# Reading a nanobody interface through its substitutions

The target was a DUF4286 domain-containing protein from Flavobacteriales, or possibly one domain of it.

Target sequence: MKYGQIFSYRLEFNSKEEYMEKWVKPYAEPIAKVSGLISKVWMSNHEDLYSSFYLWETKEDLDNFMNSPIVAELAQLPFVKDLNIVSIPVVNEASEITRGI

The binder was a nanobody of 122 residues, numbered here sequentially rather than by an antibody scheme.

Starting sequence: QVQLQESGGGLVQAGGSLRLSCAASGRNFEIVIMGWFRQAPGKEREFVAAVIFKTGETYNADSVKGRFTISRDNAKNTVSLQMNSLKPEDTAVYYCAALIRRLETGVTRFYWGQGTQVTVSS

Predicted starting complex, target first:
Amino acid sequence: MKYGQIFSYRLEFNSKEEYMEKWVKPYAEPIAKVSGLISKVWMSNHEDLYSSFYLWETKEDLDNFMNSPIVAELAQLPFVKDLNIVSIPVVNEASEITRGI
Amino acid sequence: QVQLQESGGGLVQAGGSLRLSCAASGRNFEIVIMGWFRQAPGKEREFVAAVIFKTGETYNADSVKGRFTISRDNAKNTVSLQMNSLKPEDTAVYYCAALIRRLETGVTRFYWGQGTQVTVSS
Repeated sequence: MKYGQIFSYRLEFNSKEEYMEKWVKPYAEPIAKVSGLISKVWMSNHEDLYSSFYLWETKEDLDNFMNSPIVAELAQLPFVKDLNIVSIPVVNEASEITRGI
Repeated sequence: QVQLQESGGGLVQAGGSLRLSCAASGRNFEIVIMGWFRQAPGKEREFVAAVIFKTGETYNADSVKGRFTISRDNAKNTVSLQMNSLKPEDTAVYYCAALIRRLETGVTRFYWGQGTQVTVSS
């Protein structure tokens, strides 16, 4: 069963330049290589709204990511605040109609 | 509700040791990562050490490597920090923190303890 995952957070720098340098550049390639990740959409207004949507092949793939060194490193970063992560099963039939899977 | 409770802080002479402990209590939760942050007066809160609860893999800040050892007890939902060779610059309020998944909602977020004072005298 595919799973969706939403990360929501604040960053203590509110500029696109720092977002790309301190957040995207160190983590995008390692995350892209995680087993079972179908896609990730990064979303930000570079002020007070930061979020990402992950689409996972299985719940097990999502759980393995949550217990990975990548998430452990993210959890240590001093500039990441109010991290909230929601994990939800994908509704396959509806998502296929709208090309979300 | 999930709550974190620290214990083991206090006053110690430089070169001495302390052991901090933290227990997570509540129902229907999973600990993903658990560990310690500290904050000295006038400074920003900084990472000290953490452990991935499922794998046991540990992480230490460079400033405490070789002196502090984090360990966990899965059965008791606890983490401990053994602090050796303490220095005056280790003086801070130590906060237990954990990334915890609530099973009934699927929501994962940080939970924080109230902190315990560690004072290292010269």

The site on the target combined a largely helical surface, including Met66, Asn67, Ala72, Ala75 and Gln76, with a strand running from Asn84 to Ser87. The nanobody's CDR1 and CDR2 loops faced the helical surface, while CDR3 reached both parts. All structures and effects on binding were computed, and none was measured.

## 1. Tyr59 to Trp and Arg109 to His

The prediction for Tyr59 to Trp with Arg109 to His was strongly unfavorable. Tyr59 in CDR2 had rested against target Ala72, and Arg109 in CDR3 had grazed target Leu83 and Asn84. The variant could not be placed reliably on the target, so its contacts were unknown. The larger indole ring may have fitted poorly, but either substitution could have been responsible. Both were dropped.

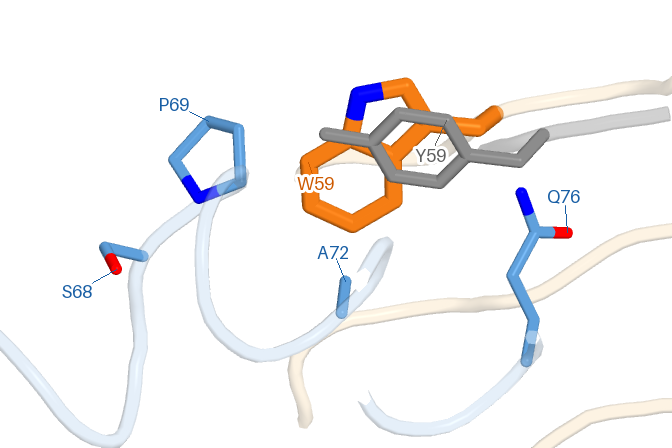
Tyr59 to Trp near target Pro69, Ala72 and Gln76, with the old side chain gray, the new one orange and target residues blue. Here and below, any dashes link polar atoms that lie close in one sampled model; some don't hold up in repeat predictions, and the text doesn't count them.

## 2. Leu99 to Val and Val107 to Arg

With Leu99 to Val and Val107 to Arg, predicted affinity fell sharply. Both CDR3 residues had made only light contact, Leu99 with target Met66 and Val71, and Val107 with the strand. No dependable binding arrangement emerged for the variant. Shortening one nonpolar side chain and making the other long and charged may have disturbed the loop, and the starting design was retained.

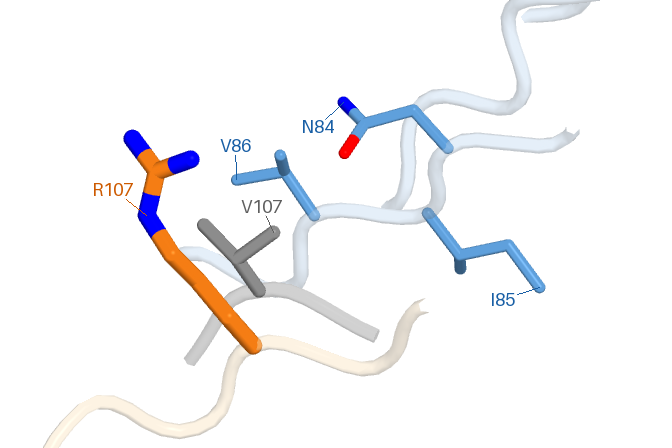
Val107 to Arg beside target Asn84, Ile85 and Val86.

## 3. Ile33 to Ser

The Ile33 to Ser variant was predicted to lose affinity and was discarded. Ile33 in CDR1 had covered target Val71 and Ala72, whereas serine made no consistent contact. New contacts from binder Phe37 to target Gln76 and binder Thr108 to target Met66 did not compensate. A small polar side chain was probably a poor partner for this nonpolar patch.

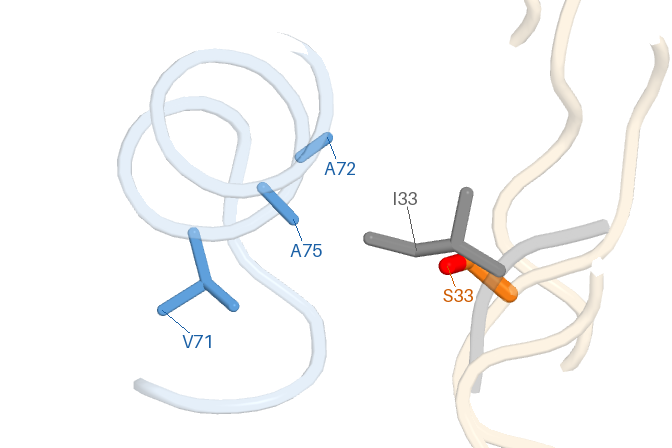
Ile33 to Ser near target Val71, Ala72 and Ala75.

## 4. Arg101 to Pro

The Arg101 to Pro variant bound far less tightly in the model than the best design so far, and was set aside. Arg101 in CDR3 had sat near target Lys59, another positive charge. Proline removed that pairing but made no lasting contact itself, while binder Val32 gained one with target Asn67. The contacts did not explain the loss. Proline restricts the backbone and lacks an amide hydrogen, so it may have distorted CDR3.

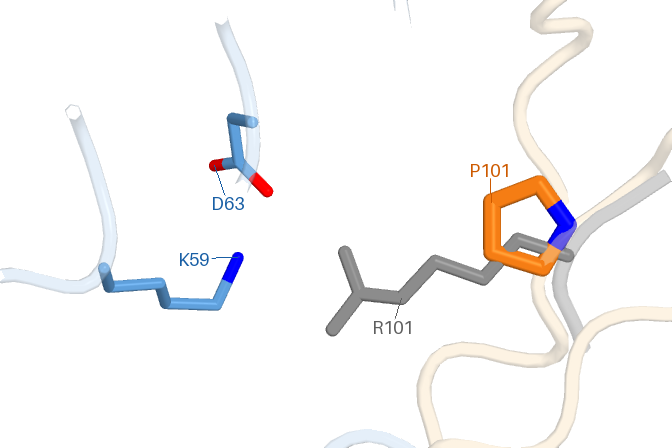
Arg101 to Pro near target Lys59 and Asp63.

## 5. Ile52 to Leu and Phe110 to Leu

The predicted effect of Ile52 to Leu with Phe110 to Leu was detrimental, and neither was kept. In CDR2, Leu52 preserved the contacts with target Asn67 and Ala72. In CDR3, Phe110 had lain against target Ala75 and Leu83, but leucine only brushed Leu83. Binder Ile33 also lost target Val71, and binder Gly106 lost its backbone hydrogen bond to target Ser87. Removing the ring was a plausible cause, though it was not tested alone.

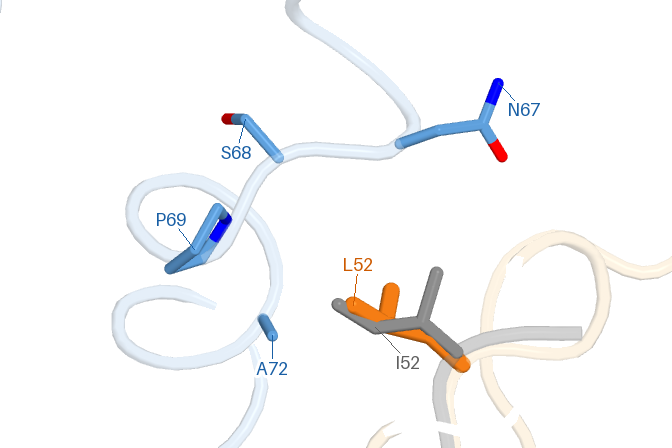
Ile52 to Leu beside target Asn67, Ser68, Pro69 and Ala72.

## 6. Arg109 to Tyr

Arg109 to Tyr was computed to be strongly unfavorable and was not adopted. Tyrosine lay more firmly against target Asn84 than arginine had, and binder Phe37, Tyr59 and Val107 gained contacts with target Gln76, Pro69 and Val86, respectively. However, the backbone hydrogen bond from binder Gly106 to target Ser87 disappeared. The added packing may have come at the expense of CDR3's alignment with the strand.

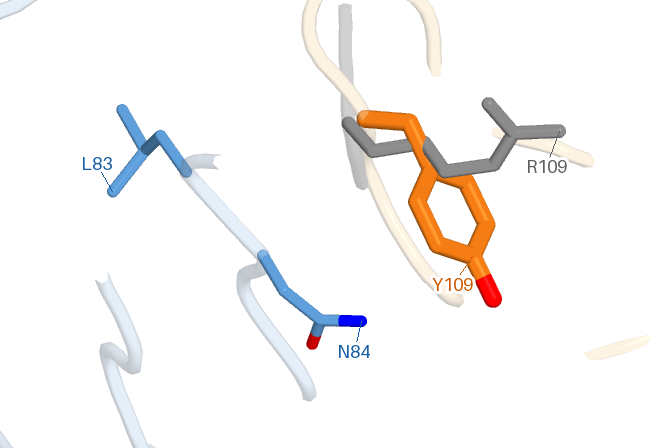
Arg109 to Tyr beside target Leu83 and Asn84.

## 7. Thr108 to Ser

With Thr108 to Ser, modelled affinity fell, so threonine stayed. This CDR3 residue had both formed a backbone hydrogen bond with target Ile85 and nestled against it. Serine kept the bond but lost the packing, although binder Val107 gained contact with target Val86. Since serine is threonine without its methyl group, that small nonpolar group probably mattered.

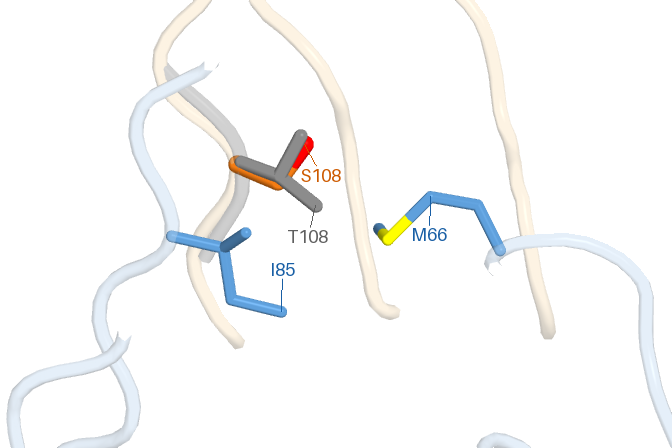
Thr108 to Ser near target Met66 and Ile85.

## 8. Tyr59 to Phe and Leu99 to Ile

The variant combining Tyr59 to Phe and Leu99 to Ile was predicted to lose much of its affinity and was dropped. The substitutions looked mild: one removed a hydroxyl from the ring next to target Ala72, and the other moved a side-chain branch near target Met66 and Val71. Yet the model gave no trustworthy complex, leaving no new contacts to explain the loss.

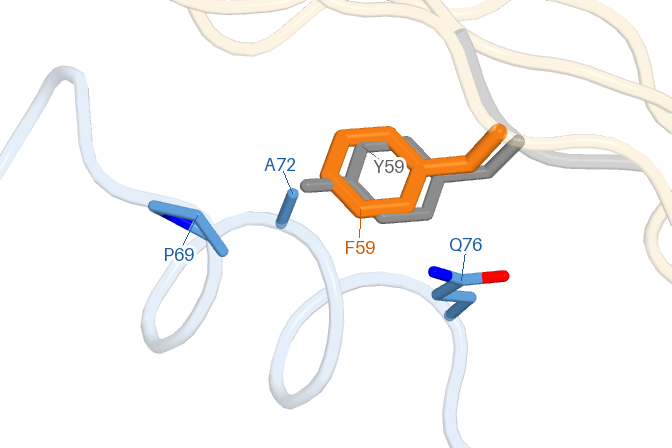
Tyr59 to Phe near target Pro69, Ala72 and Gln76.

## 9. Ile33 to Leu and Gly106 to Asn

The variant with Ile33 to Leu and Gly106 to Asn bound more tightly in the model and became the best design so far. Leu33 held target Ala72 but gave up Val71. Asn106 retained the backbone hydrogen bond to target Ser87 and added packing there, which glycine had no side chain to supply. Binder Tyr59 also reached target Pro69. The fuller contact at the strand may have helped, but neither substitution could be credited separately.

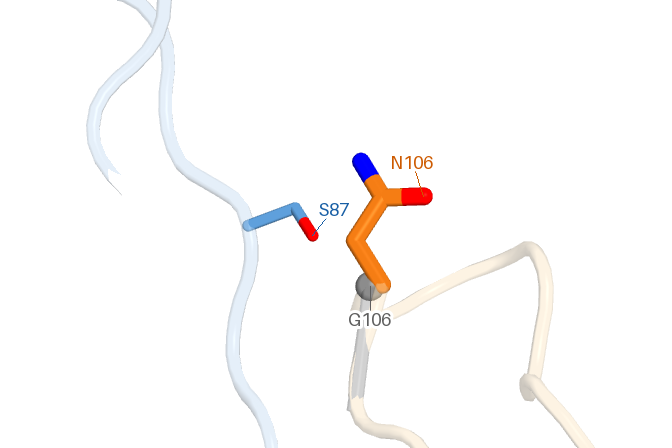
Gly106 to Asn beside target Ser87.

## 10. Ile52 to Val

The predicted effect of Ile52 to Val was roughly neutral, and isoleucine was retained. Valine, one carbon smaller, still met target Asn67 but no longer reached Ala72. The position apparently tolerated modest trimming, perhaps because binder Leu33 and Tyr59 also lay against that alanine.

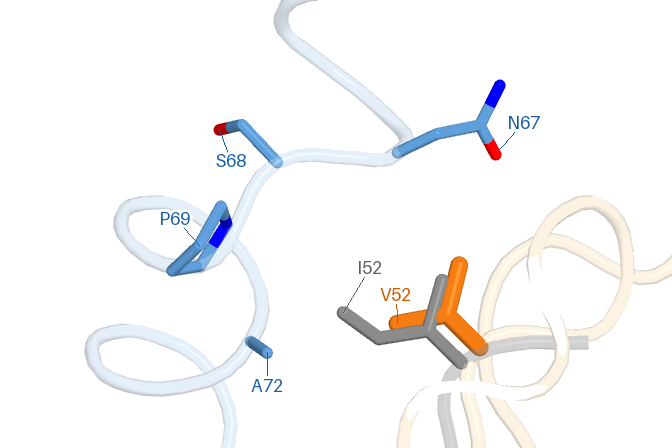
Ile52 to Val beside target Asn67, Ser68, Pro69 and Ala72.

## 11. Val107 to Ile

Val107 to Ile had essentially no predicted effect and was not carried forward. Both side chains only skimmed target Asn84, Ile85 and Val86. Both are branched near the backbone and suit an extended chain, and the extra carbon seemed to find nothing to fill.

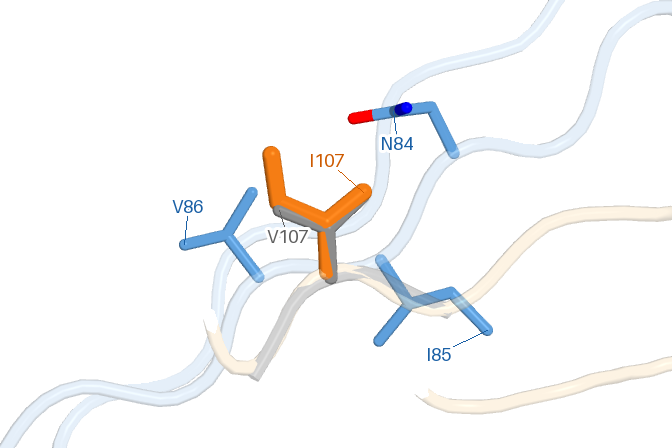
Val107 to Ile beside target Asn84, Ile85 and Val86.

## 12. Asn106 to Ile and Val107 to Ile

With Asn106 to Ile and Val107 to Ile, predicted affinity fell, and the pair was discarded. Ile106 lost both the backbone hydrogen bond and the packing at target Ser87, while position 107 stayed in light contact with the strand. Because Val107 to Ile alone had been neutral, position 106 was the likely cause. Glycine and asparagine readily adopt turn conformations that isoleucine resists, which may explain the lost bond.

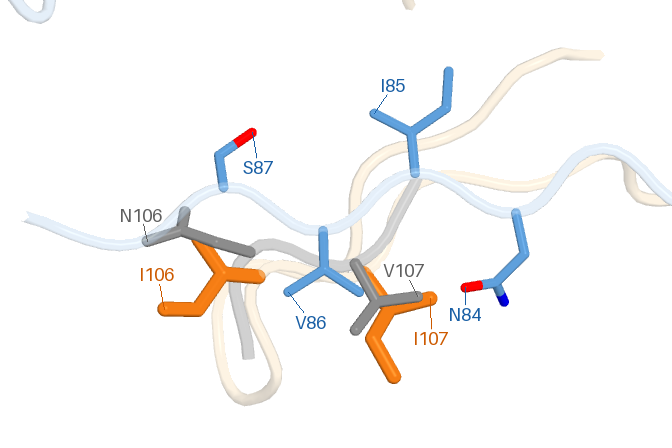
Asn106 to Ile and Val107 to Ile along target Asn84, Ile85, Val86 and Ser87.

## 13. Phe110 to Tyr

The Phe110 to Tyr variant was predicted to gain affinity and became the best design so far. The ring still lay against target Ala75, and the residue now also formed a hydrogen bond to that alanine's backbone. The added hydroxyl was the likely donor, supplying a polar contact without sacrificing the aromatic packing.

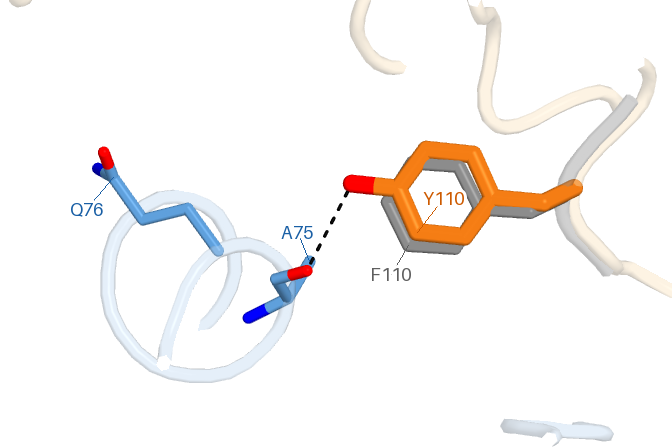
Phe110 to Tyr beside target Ala75 and Gln76.

## 14. Thr108 to Ala and Tyr110 to Met

The variant with Thr108 to Ala and Tyr110 to Met was modelled as binding less tightly than the best design so far, and was dropped. Ala108 kept the backbone bond to target Ile85 but lost the contact threonine had by then made with target Met66. Met110 lost the hydrogen bond and close fit at target Ala75.

Elsewhere, binder Phe37 and Leu99 gained contacts with target Gln76 and Ile85, and binder Asn106 exchanged packing for a further hydrogen bond to target Ser87. These changes apparently did not offset the losses, to which both substitutions may have contributed.

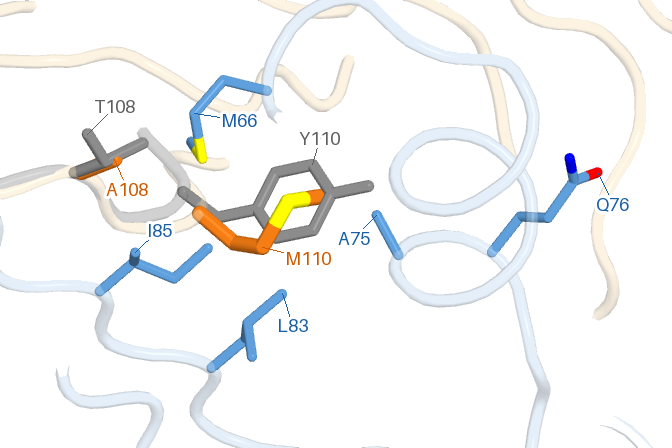
Thr108 to Ala and Tyr110 to Met near target Met66, Ala75, Gln76, Leu83 and Ile85.

## 15. Ile52 to Val and Leu99 to Asn

The predicted effect of Ile52 to Val with Leu99 to Asn was severely detrimental, and neither was kept. Ile52 had contacted target Asn67 and Ala72, and Leu99 had lightly met target Val71 and Ala75, but the variant's placement was too uncertain to interpret. Valine at 52 had been tolerated in an earlier design, so suspicion fell on Asn99, a polar amide in nonpolar surroundings.

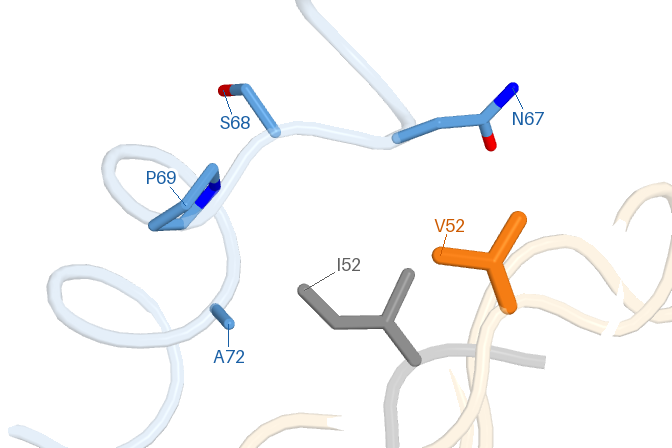
Ile52 to Val near target Asn67, Ser68, Pro69 and Ala72.

## 16. Tyr59 to Leu

Tyr59 to Leu was predicted to be favorable and gave a new best design so far. Leucine kept the contact with target Ala72 and added Glu73. Binder Ile52 gained target Pro69 and framework Phe37 gained target Gln76, although binder Asn106 lost its packing against target Ser87. Replacing the broad ring with a smaller aliphatic side chain may have let the nanobody settle better against the helix.

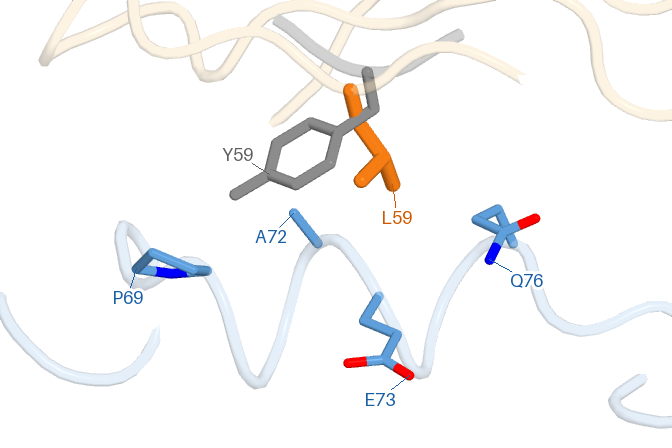
Tyr59 to Leu beside target Pro69, Ala72, Glu73 and Gln76.

## 17. Thr55 to Ser

With Thr55 to Ser, predicted affinity stayed about where it was, and threonine remained. Thr55 in CDR2 had only grazed target Asn67, and serine made no persistent contact. Unlike the methyl group of binder Thr108, this one lay at the rim of the interface and seemed dispensable.

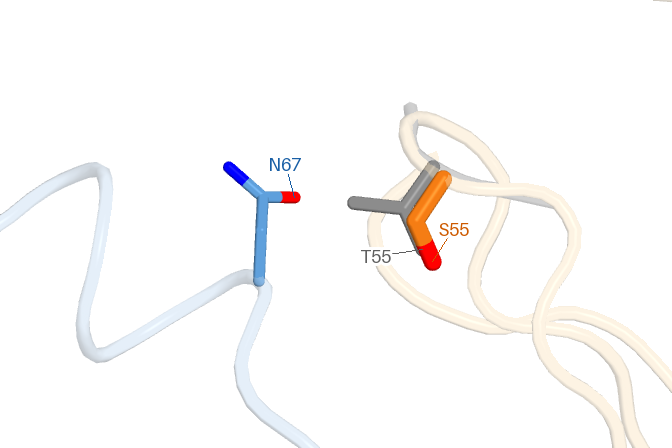
Thr55 to Ser near target Asn67.

## 18. Ile52 to Ala

The Ile52 to Ala variant was predicted to suffer a large loss of affinity and was discarded. Isoleucine had spanned target Asn67, Pro69 and Ala72, whereas alanine kept only a faint contact with Asn67. Valine had been sufficient earlier, but a lone methyl group probably left too much of this surface uncovered.

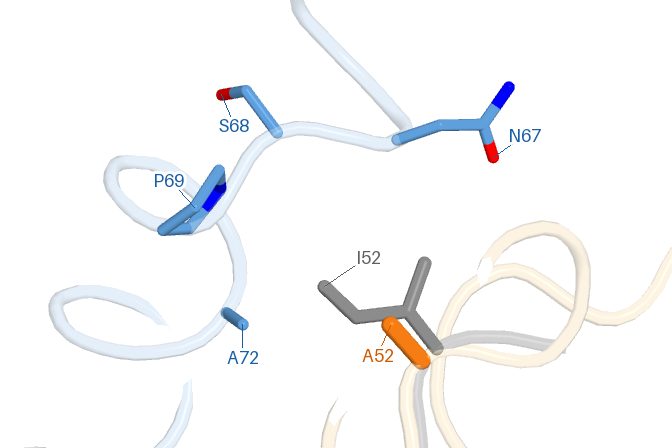
Ile52 to Ala beside target Asn67, Ser68, Pro69 and Ala72.

## 19. Leu99 to Tyr and Arg109 to Val

The variant with Leu99 to Tyr and Arg109 to Val bound less tightly in the model than the best design so far, and was not kept. Where Leu99 had brushed target Ala75 and Leu83, tyrosine lay against Leu83 and Ile85 and hydrogen-bonded to the Leu83 backbone. Val109 met target Asn84 more firmly than arginine had, and binder Val107 gained target Val86. These richer contacts did not explain the decline, which could have come from either substitution.

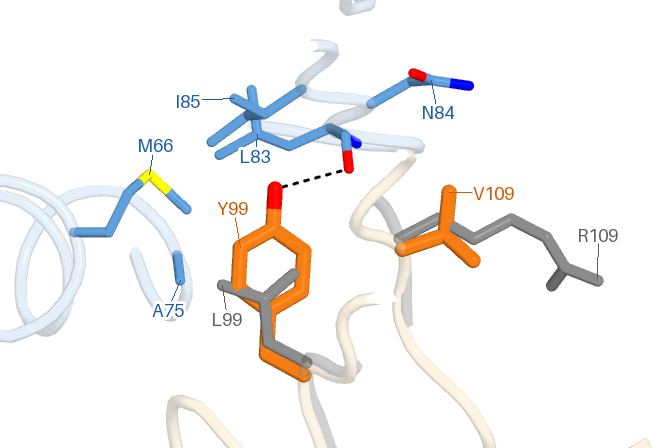
Leu99 to Tyr and Arg109 to Val near target Met66, Ala75, Leu83, Asn84 and Ile85.

## The resulting design and what the target favored

The best design overall was variant 16, which carried Ile33 to Leu, Tyr59 to Leu, Gly106 to Asn and Phe110 to Tyr. It was predicted to bind far better than the starting nanobody, and its interface was modelled with confidence.

Final sequence: QVQLQESGGGLVQAGGSLRLSCAASGRNFEIVLMGWFRQAPGKEREFVAAVIFKTGETLNADSVKGRFTISRDNAKNTVSLQMNSLKPEDTAVYYCAALIRRLETNVTRYYWGQGTQVTVSS

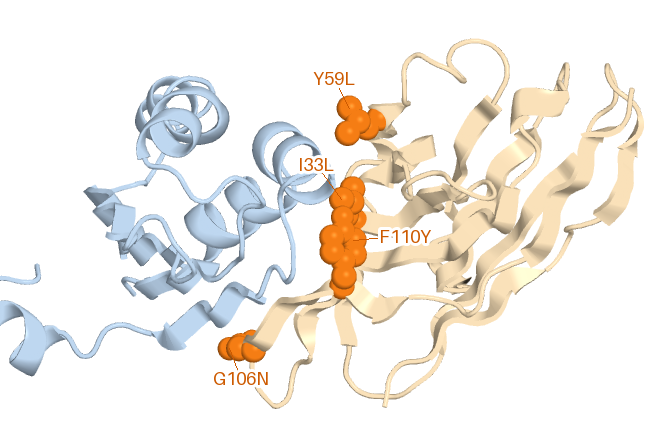
The whole final complex, with the target pale blue, the binder pale orange and the side chains that differ from the start as orange spheres.

Over the helical surface around target Ala72, the predictions favored medium-sized aliphatic side chains: binder Leu33, Ile52 and Leu59, with valine tolerated at 52. Binder Tyr110 combined ring packing and a hydrogen bond at target Ala75. Around this core, framework Phe37 and Phe47 met target Gln76, and binder Lys54 met target Asn67.

Along the strand, the predictions favored backbone pairing from binder Asn106 to target Ser87 and from binder Thr108 to target Ile85, with the threonine also reaching target Met66. Conservative substitutions at binder positions 55 and 107 made little difference.

The predictions argued against very small side chains at binder positions 33, 52 and 108, isoleucine at 106, and proline at 101, even though Arg101 remained near the like charge of target Lys59. Every variant that replaced binder Leu99, Arg109 or the ring at 110 also fared worse, although among these only Arg109 to Tyr was tested alone. Light contact therefore did not mean that a position was safe to change, and added contacts did not guarantee tighter predicted binding.